# Nanobody mutations against a ferredoxin domain oxidoreductase

The target is a ferredoxin domain oxidoreductase from Sphingomonadaceae.

Target sequence: MVSIESEVAIITADLEVVLGGTDHNLSWSSAHSLVAVMLQADLTPPFSCLVGKCGACLCTLVEGQVSMDHNEVLDDGDIAEGYVLGCQAKPLTPNVKITFD

Starting nanobody, numbered sequentially along the chain: QVQLVESGGGLVQAEGSLRLSCLVSGDVKIIFAMGWYRQAPGKQREFVARIHISGNIDYADSVRGRFTISKDNSKKTLYLQMGSLQPEDTAVYYCRLLARGYYWGQGTQVTVSS

Here is the predicted structure of the unmutated complex.
Amino acid sequence: MVSIESEVAIITADLEVVLGGTDHNLSWSSAHSLVAVMLQADLTPPFSCLVGKCGACLCTLVEGQVSMDHNEVLDDGDIAEGYVLGCQAKPLTPNVKITFD
Amino acid sequence: QVQLVESGGGLVQAEGSLRLSCLVSGDVKIIFAMGWYRQAPGKQREFVARIHISGNIDYADSVRGRFTISKDNSKKTLYLQMGSLQPEDTAVYYCRLLARGYYWGQGTQVTVSS
């Protein structure tokens, strides 16, 4: 019954992600986590639990903004430094740069 | 496997000093941050100090100017130099490592008597 269009918007970002020293450019819909979009592109991001509890998917936000659906690992100071749980991250801005290195 | 072992806690008089150490053992590929937290009886654990991979350092307001965090990468050791200690600093101090995974030490007791 609640109108989702007034409270939730799907964001599609131009994602630049550095993994293993290589830059990758992907289209990243907020319907998918960072790890999910990377796996769909046949990349091998680090992950384990995929639910925000273990930290295996940790990466650093270089440009843009992301949200995290669930986070049991990072405190406010970690988030302020730009650390991100890649398995929980969704884009909030149209341009996002992330590094796993 | 990664392990953190704290040492250097103990009983000290007010206005005294202590130096805590945290030895990191095991293989860690990327360390995003290393830091100290503390927990007094009946209270929530609170942040004390942190060094980030960038080199940025954060301190809690309650310890600013009195505590200094540092590390020695060759010894894989994190330090907390605590000066001008007050009874309110009494707590178990924990070392924290943020890597791909996060890790806590067992804690070391610091007791400051008046």
């Amino acid at each position: 019954m609640v109108s989702i269009e007034s409270e939730v918007a799907i964001i599609t970002a131009d994602l630049e992600v550095v993994l293993g020293g290589t830059d990758h450019n992907l289209s990243w819909s907020s319907a998918h986590s960072l790890v999910a979009v990377m796996l769909q592109a046949d990349l091998t991001p680090p992950f384990s639990c995929l639910v925000g509890k273990c930290g295996a998917c940790l990466c650093t936000l270089v440009e843009g903004q992301v949200s995290m659906d669930h986070n049991e690992v990072l405190d406010d100071g970690d988030i302020a430094e730009g650390y991100v749980l890649g398995c929980q991250a969704k884009p909030l801005t149209p341009n996002v740069k992330i590094t796993f290195d | 496997q990664v392990q953190l072992v704290e040492s250097g806690g103990g009983l000290v008089q007010a206005e005294g000093s202590l130096r805590l150490s945290c030895l990191v053992s095991g293989d860690v590929k990327i360390i995003f941050a290393m830091g100290w937290y503390r927990q007094a009886p009946g209270k929530q654990r609170e942040f004390v100090a942190r060094i980030h991979i960038s080199g940025n350092i954060d301190y809690a307001d309650s310890v600013r100017g009195r505590f200094t965090i540092s590390k020695d990468n060759s010894k894989k050791t994190l330090y907390l130099q605590m000066g001008s200690l007050q009874p309110e600093d009494t707590a178990v101090y924990y070392c924290r490592l943020l890597a791909r995974g996060y890790y806590w030490g067992q804690g070391t007791q610091v007791t400051v008597s008046s």

All structures and effects described here are predictions from a structural model, plausible but untested by experiment.

## G101Y

G101Y, in CDR3, is expected to give a much weaker binder than the starting design, which remains the incumbent. Binder Gly101 forms a main-chain hydrogen bond with Gly55 in a target loop, whereas the tyrosine variant cannot be placed reliably on the target. A large ring may be hard to fit where the two backbones come so close.

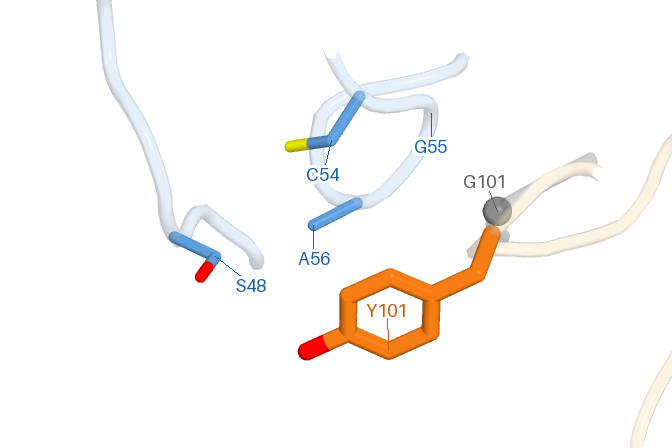
G101Y beside target Ser48, Cys54, Gly55 and Ala56, with the old side chain in gray, the new one in orange and target residues in blue. The close-ups each come from a single predicted structure, whose polar contacts are dashed; the text counts only contacts that most of the models share.

## R50H

The predicted effect of R50H, in CDR2, is strongly negative. Binder Arg50 forms salt bridges with target Asp75 and Asp78 and rests against Gly77, where a loop runs into a helix. With histidine, no dependable binding mode emerges. Being shorter and mostly uncharged, it probably cannot pair with both carboxylates.

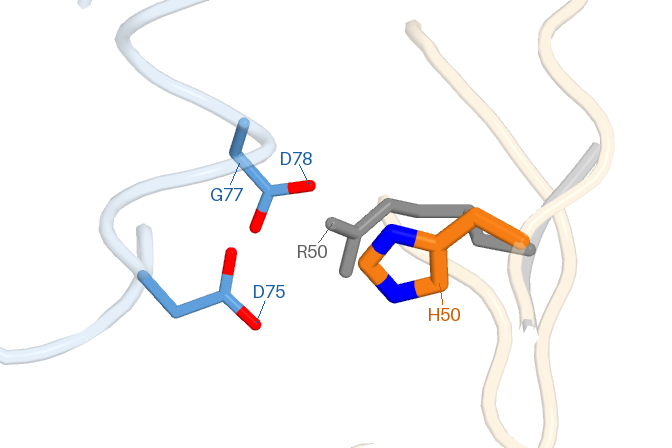
R50H laid onto the incumbent's pose, with target Asp75, Gly77 and Asp78.

## F32W/R100H

The F32W/R100H variant is expected to be a weaker binder. In CDR1, Phe32 lies against target Leu58, Cys59 and Tyr83, all in strands. Tryptophan keeps most of this, including a backbone hydrogen bond to Tyr83, but trades Cys59 for Thr60.

In CDR3, Arg100 lies along target Pro46 and Ala56 and hydrogen-bonds to the backbone of target Leu58 and Phe100. Histidine bonds to the backbone of Ala56 and Leu58 but no longer reaches Pro46 or Phe100. Binder Tyr102 gains a main-chain bond to target Cys54. The shorter reach of histidine may explain the loss, though neither mutation is tested alone.

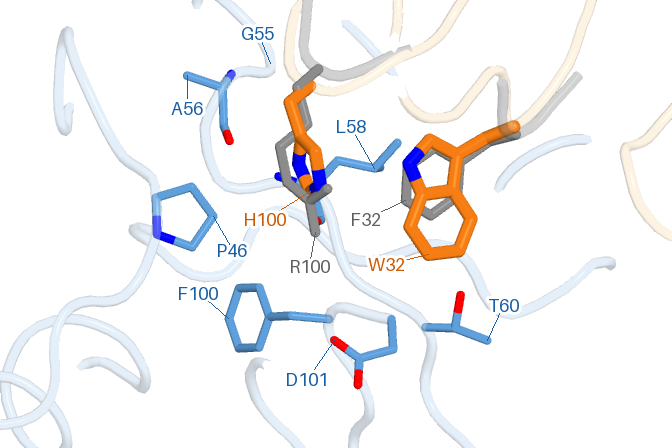
F32W/R100H with target Pro46, Gly55, Ala56, Leu58, Thr60, Phe100 and Asp101.

## R50L

R50L has a strongly negative predicted effect. Leucine offers no charge to replace the arginine's salt bridges with target Asp75 and Asp78, and the variant has no reliable placement. A hydrocarbon side chain seems a poor partner for this acidic pair.

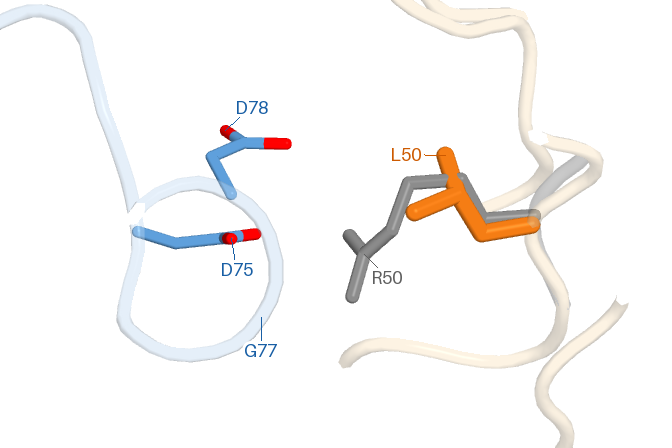
R50L superimposed on the incumbent's pose, near target Asp75, Gly77 and Asp78.

## S54A/R100K

With S54A/R100K, the nanobody is expected to be a much weaker binder. Alanine removes the CDR2 hydroxyl that bonds to target Glu81. Lysine keeps the charge of binder Arg100 but lacks its branched guanidinium group, which may be needed to span the backbone of target Leu58 and Phe100. The new complex is too uncertain to interpret, and either mutation could be responsible.

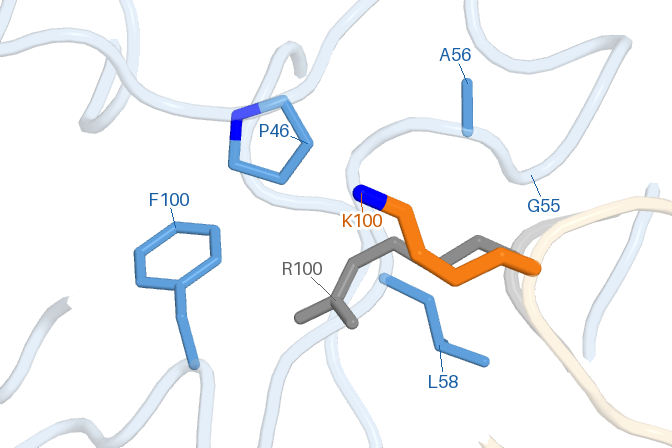
R100K, with the variant laid onto the incumbent's pose, among target Pro46, Gly55, Ala56, Leu58 and Phe100.

## R50Y/R96Y

For R50Y/R96Y, the predicted effect is strongly negative. Binder Arg96, at the base of CDR3, hydrogen-bonds to the backbone of target Val73, and both arginines form salt bridges with target Asp78. Two neutral tyrosines give no convincing complex, plausibly because the acidic patch loses both of its positive partners.

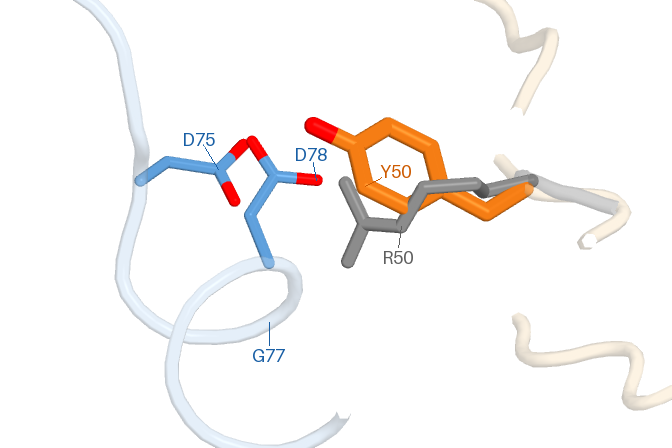
R50Y, with the variant overlaid on the incumbent's pose, beside target Asp75, Gly77 and Asp78.

## R50I/S54E

R50I/S54E is expected to make a much weaker binder. Isoleucine cannot form the salt bridges to target Asp75 and Asp78, and glutamate puts a negative charge where binder Ser54 bonded to target Glu81. The variant has no settled orientation, so lost attraction and added repulsion are both only possible causes.

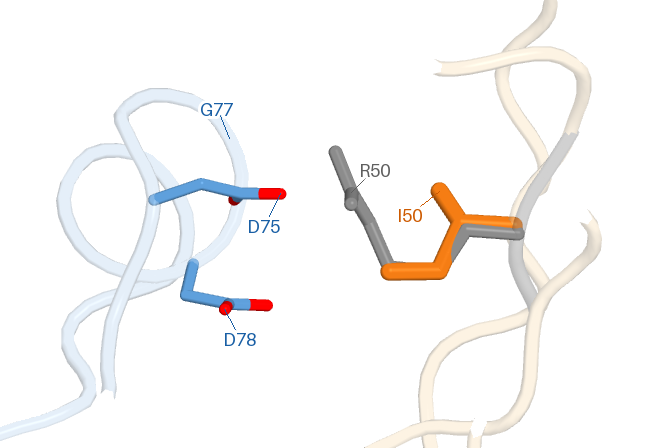
R50I, with the variant set onto the incumbent's pose, facing target Asp75, Gly77 and Asp78.

## R96L

The predicted effect of R96L is large and negative. A leucine side chain can supply neither the hydrogen bond to target Val73 nor the salt bridge to Asp78, and the binding mode becomes uncertain. Because binder Arg50 is intact, Arg96 appears to matter in its own right in the starting design.

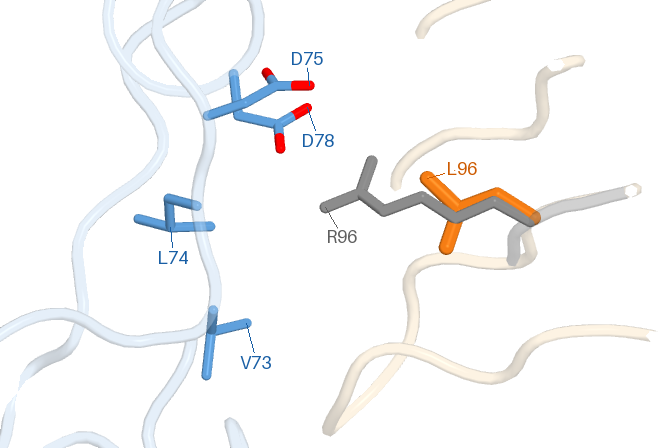
R96L laid onto the incumbent's pose, with target Val73, Leu74, Asp75 and Asp78.

## R96F

The R96F variant is expected to be a much weaker binder, and it cannot be positioned with confidence. Phenylalanine preserves bulk but not the polar links to target Val73 and Asp78. Together with the leucine and tyrosine variants, this suggests that size alone is insufficient here.

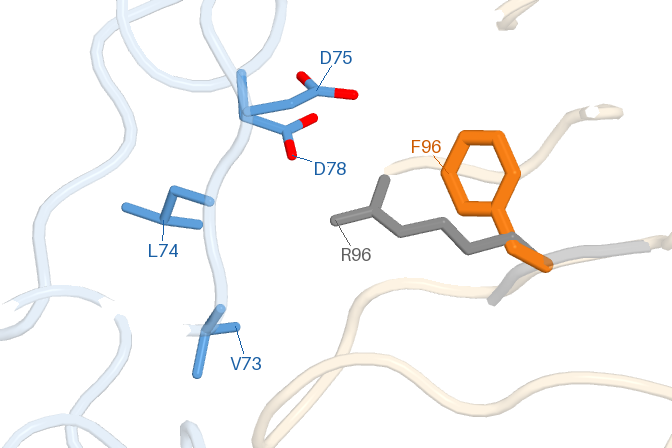
R96F overlaid on the incumbent's pose, near target Val73, Leu74, Asp75 and Asp78.

## A99W

A99W, in CDR3, has a strongly negative predicted effect. Binder Ala99 only grazes target Gly55 and Leu58, so lost contacts do not explain why the variant lacks a dependable fit. The rigid indole may crowd the interface or distort the loop between binder Leu98 and Arg100.

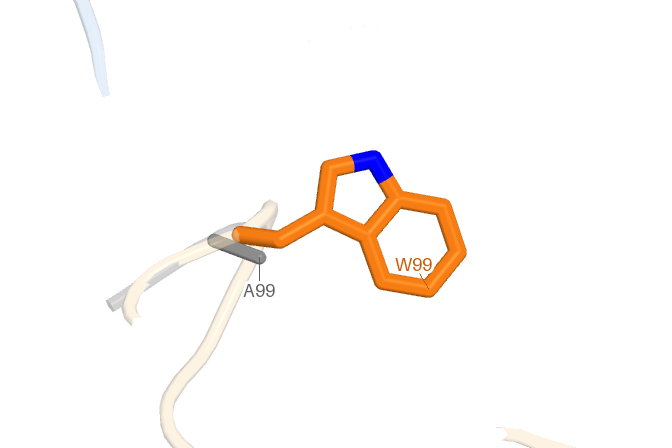
A99W, with no target residue near enough to be drawn.

## R96L/L98P

A much weaker binder is expected from R96L/L98P, which yields no trustworthy complex. In the incumbent, Leu98 of CDR3 nestles among target Leu58, Leu74, Asp78 and Tyr83. Proline would fill less of that space and constrain the backbone. However, R96L is already very damaging alone, so the cost of proline is unknown.

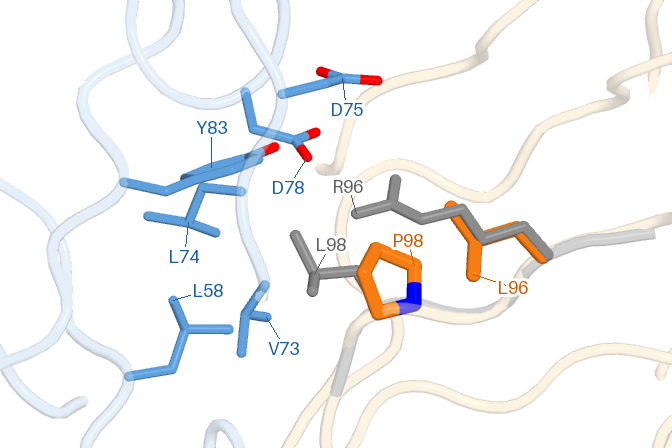
R96L/L98P laid onto the incumbent's pose, with target Leu58, Val73, Leu74, Asp75, Asp78 and Tyr83.

## G101L/Y102F

The predicted effect of G101L/Y102F is negative. In the incumbent, Gly101 bonds to the backbone of target Gly55 and Tyr102 leans on target Val73; the variant's contacts cannot be assigned reliably. Phenylalanine retains the ring, so hydrophobic bulk at binder position 101 is a reasonable suspect, as in G101Y, but this pair does not isolate it.

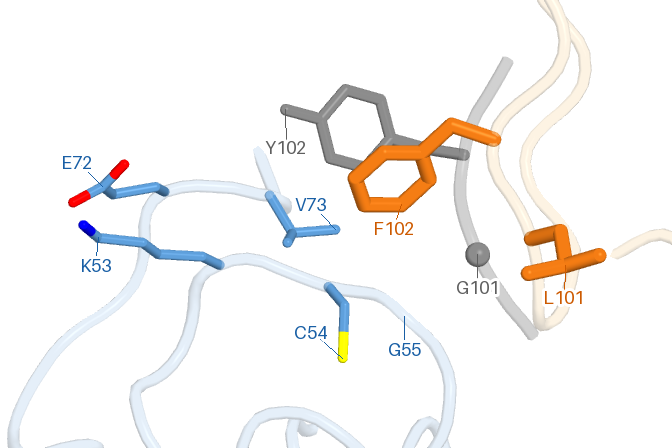
G101L/Y102F with target Lys53, Cys54, Gly55, Glu72 and Val73.

## I53K

I53K, in CDR2, is expected to give a stronger binder, and this variant becomes the incumbent. Binder Ile53 only brushes target Tyr83, while lysine reaches the backbone of Asp101, the last residue of the target chain, and forms a hydrogen bond. A flexible, positive side chain probably suits this acidic edge better than a branched hydrophobic one.

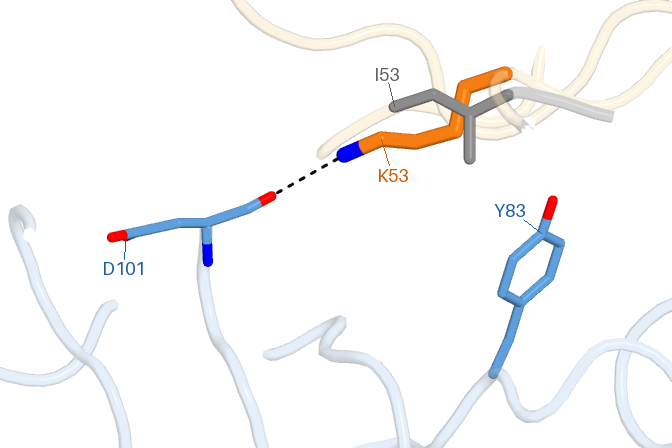
I53K with target Tyr83 and Asp101.

## K29S/R50K

Added to I53K, K29S/R50K has a positive predicted effect, and both mutations are carried forward. Binder position 29, in CDR1, makes no persistent target contact before or after. Lys50 keeps the salt bridges to target Asp75 and Asp78 but gives up the contact with Gly77. Given the other replacements at position 50, positive charge looks like the requirement.

Nearby, binder Lys53 switches its hydrogen bond from target Asp101 to Thr60, and binder Asn56 settles against target Glu81. Binder Tyr37 loses its hydrogen bond to target Asp75, and binder Arg96 its salt bridge to Asp78. These mixed changes do not clearly explain the gain, and neither mutation can be credited alone.

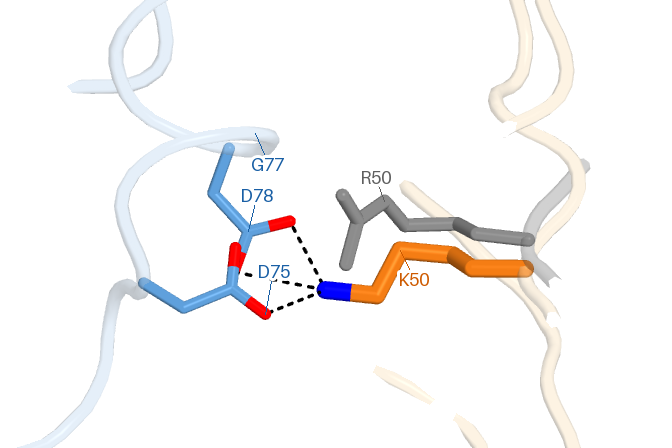
R50K with target Asp75, Gly77 and Asp78.

## K53V/D58I

The CDR2 variant K53V/D58I is expected to be a weaker binder than the incumbent and is not kept. Valine loses the lysine's hydrogen bond to target Thr60 and only skims Tyr83, much as the original isoleucine did. Binder position 58 stays in marginal contact with target Gly77.

Binder His52 exchanges its hydrogen bond to target Tyr83 for bonds to Asp78 and Glu81. Binder Asn56 stops packing against Glu81, while binder Leu98 picks up target Leu74. The result fits a preference for lysine at position 53, although D58I may contribute.

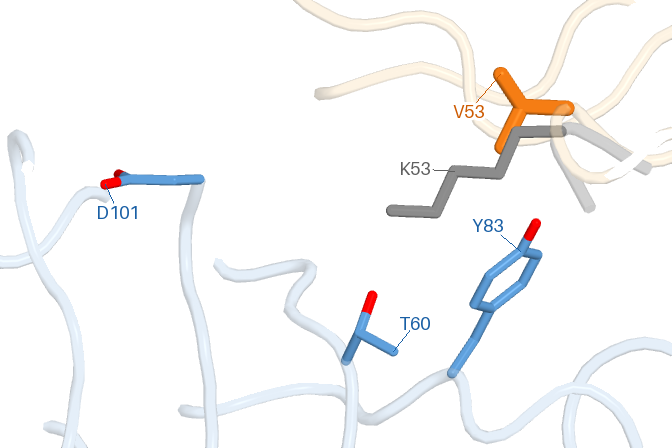
K53V with target Thr60, Tyr83 and Asp101.

## A99L

The predicted effect of A99L is about neutral, so the incumbent keeps Ala99. Like alanine, leucine makes only glancing contact with target Gly55 and Leu58, though neighboring binder Leu98 gains contact with target Leu74. The position seems to accept a medium side chain without benefit, whereas tryptophan, tried in the starting design, may be too large.

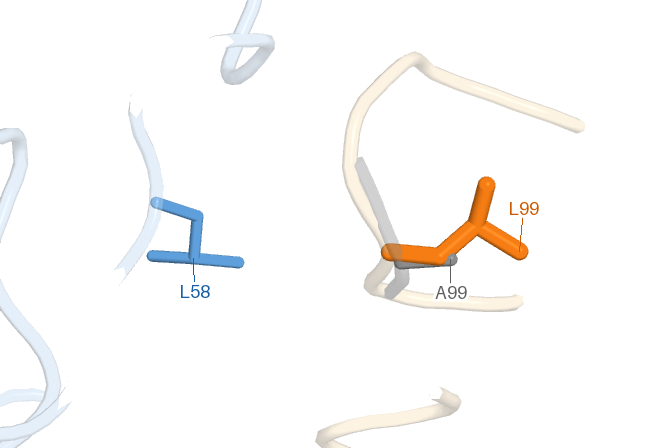
A99L with target Leu58.

## G101N/Y102S

G101N/Y102S is expected to produce a stronger binder, and both mutations join the incumbent. Going into this change, binder Gly101 only skirts target Cys54, Gly55 and Ala56, without its original hydrogen bond, and binder Tyr102 rests on target Val73. Neither new residue holds a steady target contact.

The gains appear elsewhere in CDR3: Arg100 closes against target Gly55 and adds a main-chain hydrogen bond with Ala56, and Leu98 meets target Leu74. Small polar residues may let the loop seat better, though their separate roles are unresolved. The Leu74 contact is unlikely to be the whole reason, since K53V/D58I and A99L also gain it.

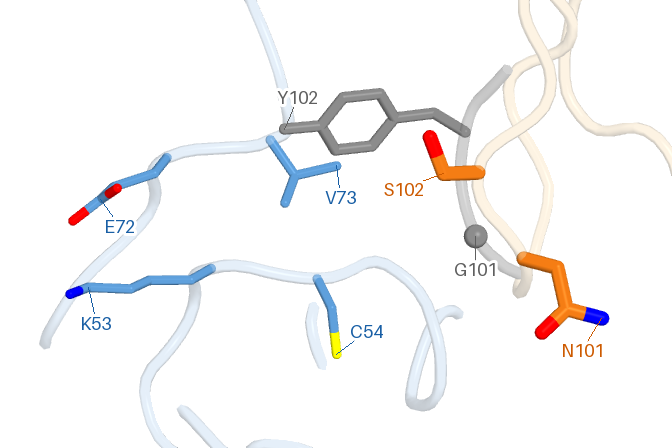
G101N/Y102S with target Lys53, Cys54, Glu72 and Val73.

## I30K/H52K

For I30K/H52K, the predicted effect is strongly negative, and the incumbent stands. Ile30 in CDR1 lies against target Asp101, while His52 in CDR2 fits among target Asp78, Glu81 and Tyr83 and hydrogen-bonds to the tyrosine. Despite these acidic neighbors, the two lysines give no reliable complex. Shape may matter more than charge at one or both sites.

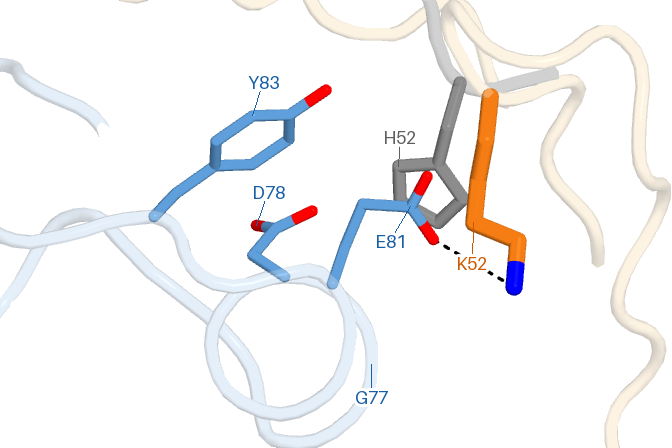
H52K with target Gly77, Asp78, Glu81 and Tyr83.

## H52Q

The H52Q variant is expected to be a much weaker binder and is not kept. Glutamine can form hydrogen bonds, yet no well-defined binding mode remains. The flat imidazole of binder His52 probably matters because it combines packing against target Asp78, Glu81 and Tyr83 with a well-aimed bond to the tyrosine.

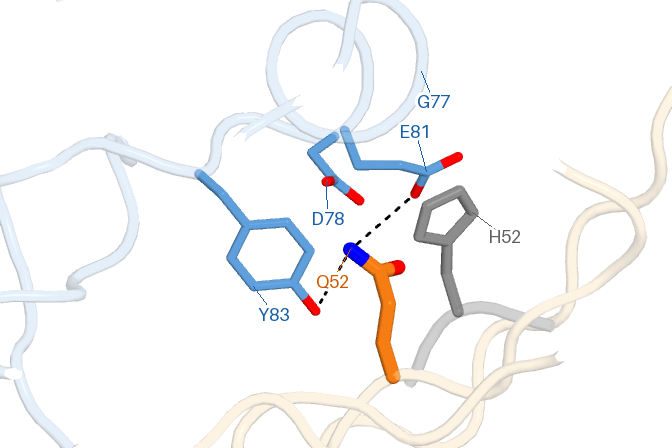
H52Q with target Gly77, Asp78, Glu81 and Tyr83.

## K29S/R50K/I53K/G101N/Y102S

The best design overall carries K29S/R50K/I53K/G101N/Y102S. It is expected to be a much stronger binder than the starting nanobody, and its interface is predicted with confidence.

Final sequence: QVQLVESGGGLVQAEGSLRLSCLVSGDVSIIFAMGWYRQAPGKQREFVAKIHKSGNIDYADSVRGRFTISKDNSKKTLYLQMGSLQPEDTAVYYCRLLARNSYWGQGTQVTVSS

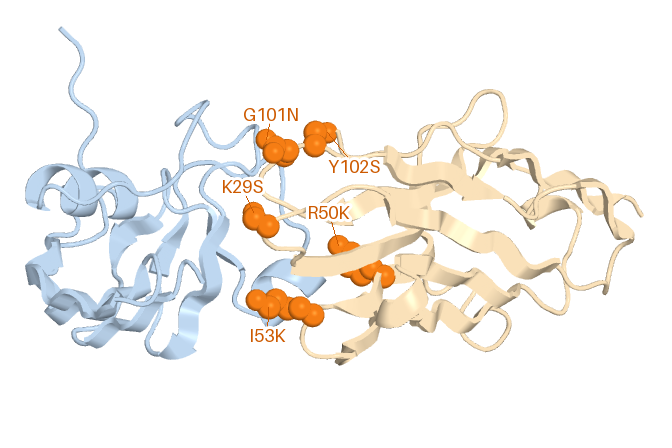
The final complex, with the target in pale blue, the binder in pale orange and side chains that differ from the start as orange spheres.

## What this target wants from a binder

The predictions favor a positive, polar CDR2 facing the target's acidic loop and helix. Binder position 50 calls for lysine or arginine to pair with target Asp75 and Asp78. Histidine is favored at 52, Ser54 and Asn56 supply hydrogen bonds to target Glu81, and lysine is preferred at binder position 53.

Beside this patch, binder Phe32 and Leu98 provide hydrophobic cover for target Leu58 and Tyr83, and binder Ile30 rests on target Asp101. Binder Arg100 holds the target backbone at Ala56, Leu58 and Phe100. Binder Arg96 is worth retaining because every replacement in the starting design is predicted to be costly, although it is not among the final design's main contacts. At binder positions 101 and 102, the small polar pair of asparagine and serine is favored.

In the binder, the predictions argue against uncharged residues at 50 or 96, loss of the ring at 52, tryptophan at 99 and bulky hydrophobic or aromatic residues at 101. They also warn against adding lysine simply because the target is acidic: it helps at the loosely engaged position 53, but is strongly disfavored when it replaces the closely packed Ile30 and His52 together.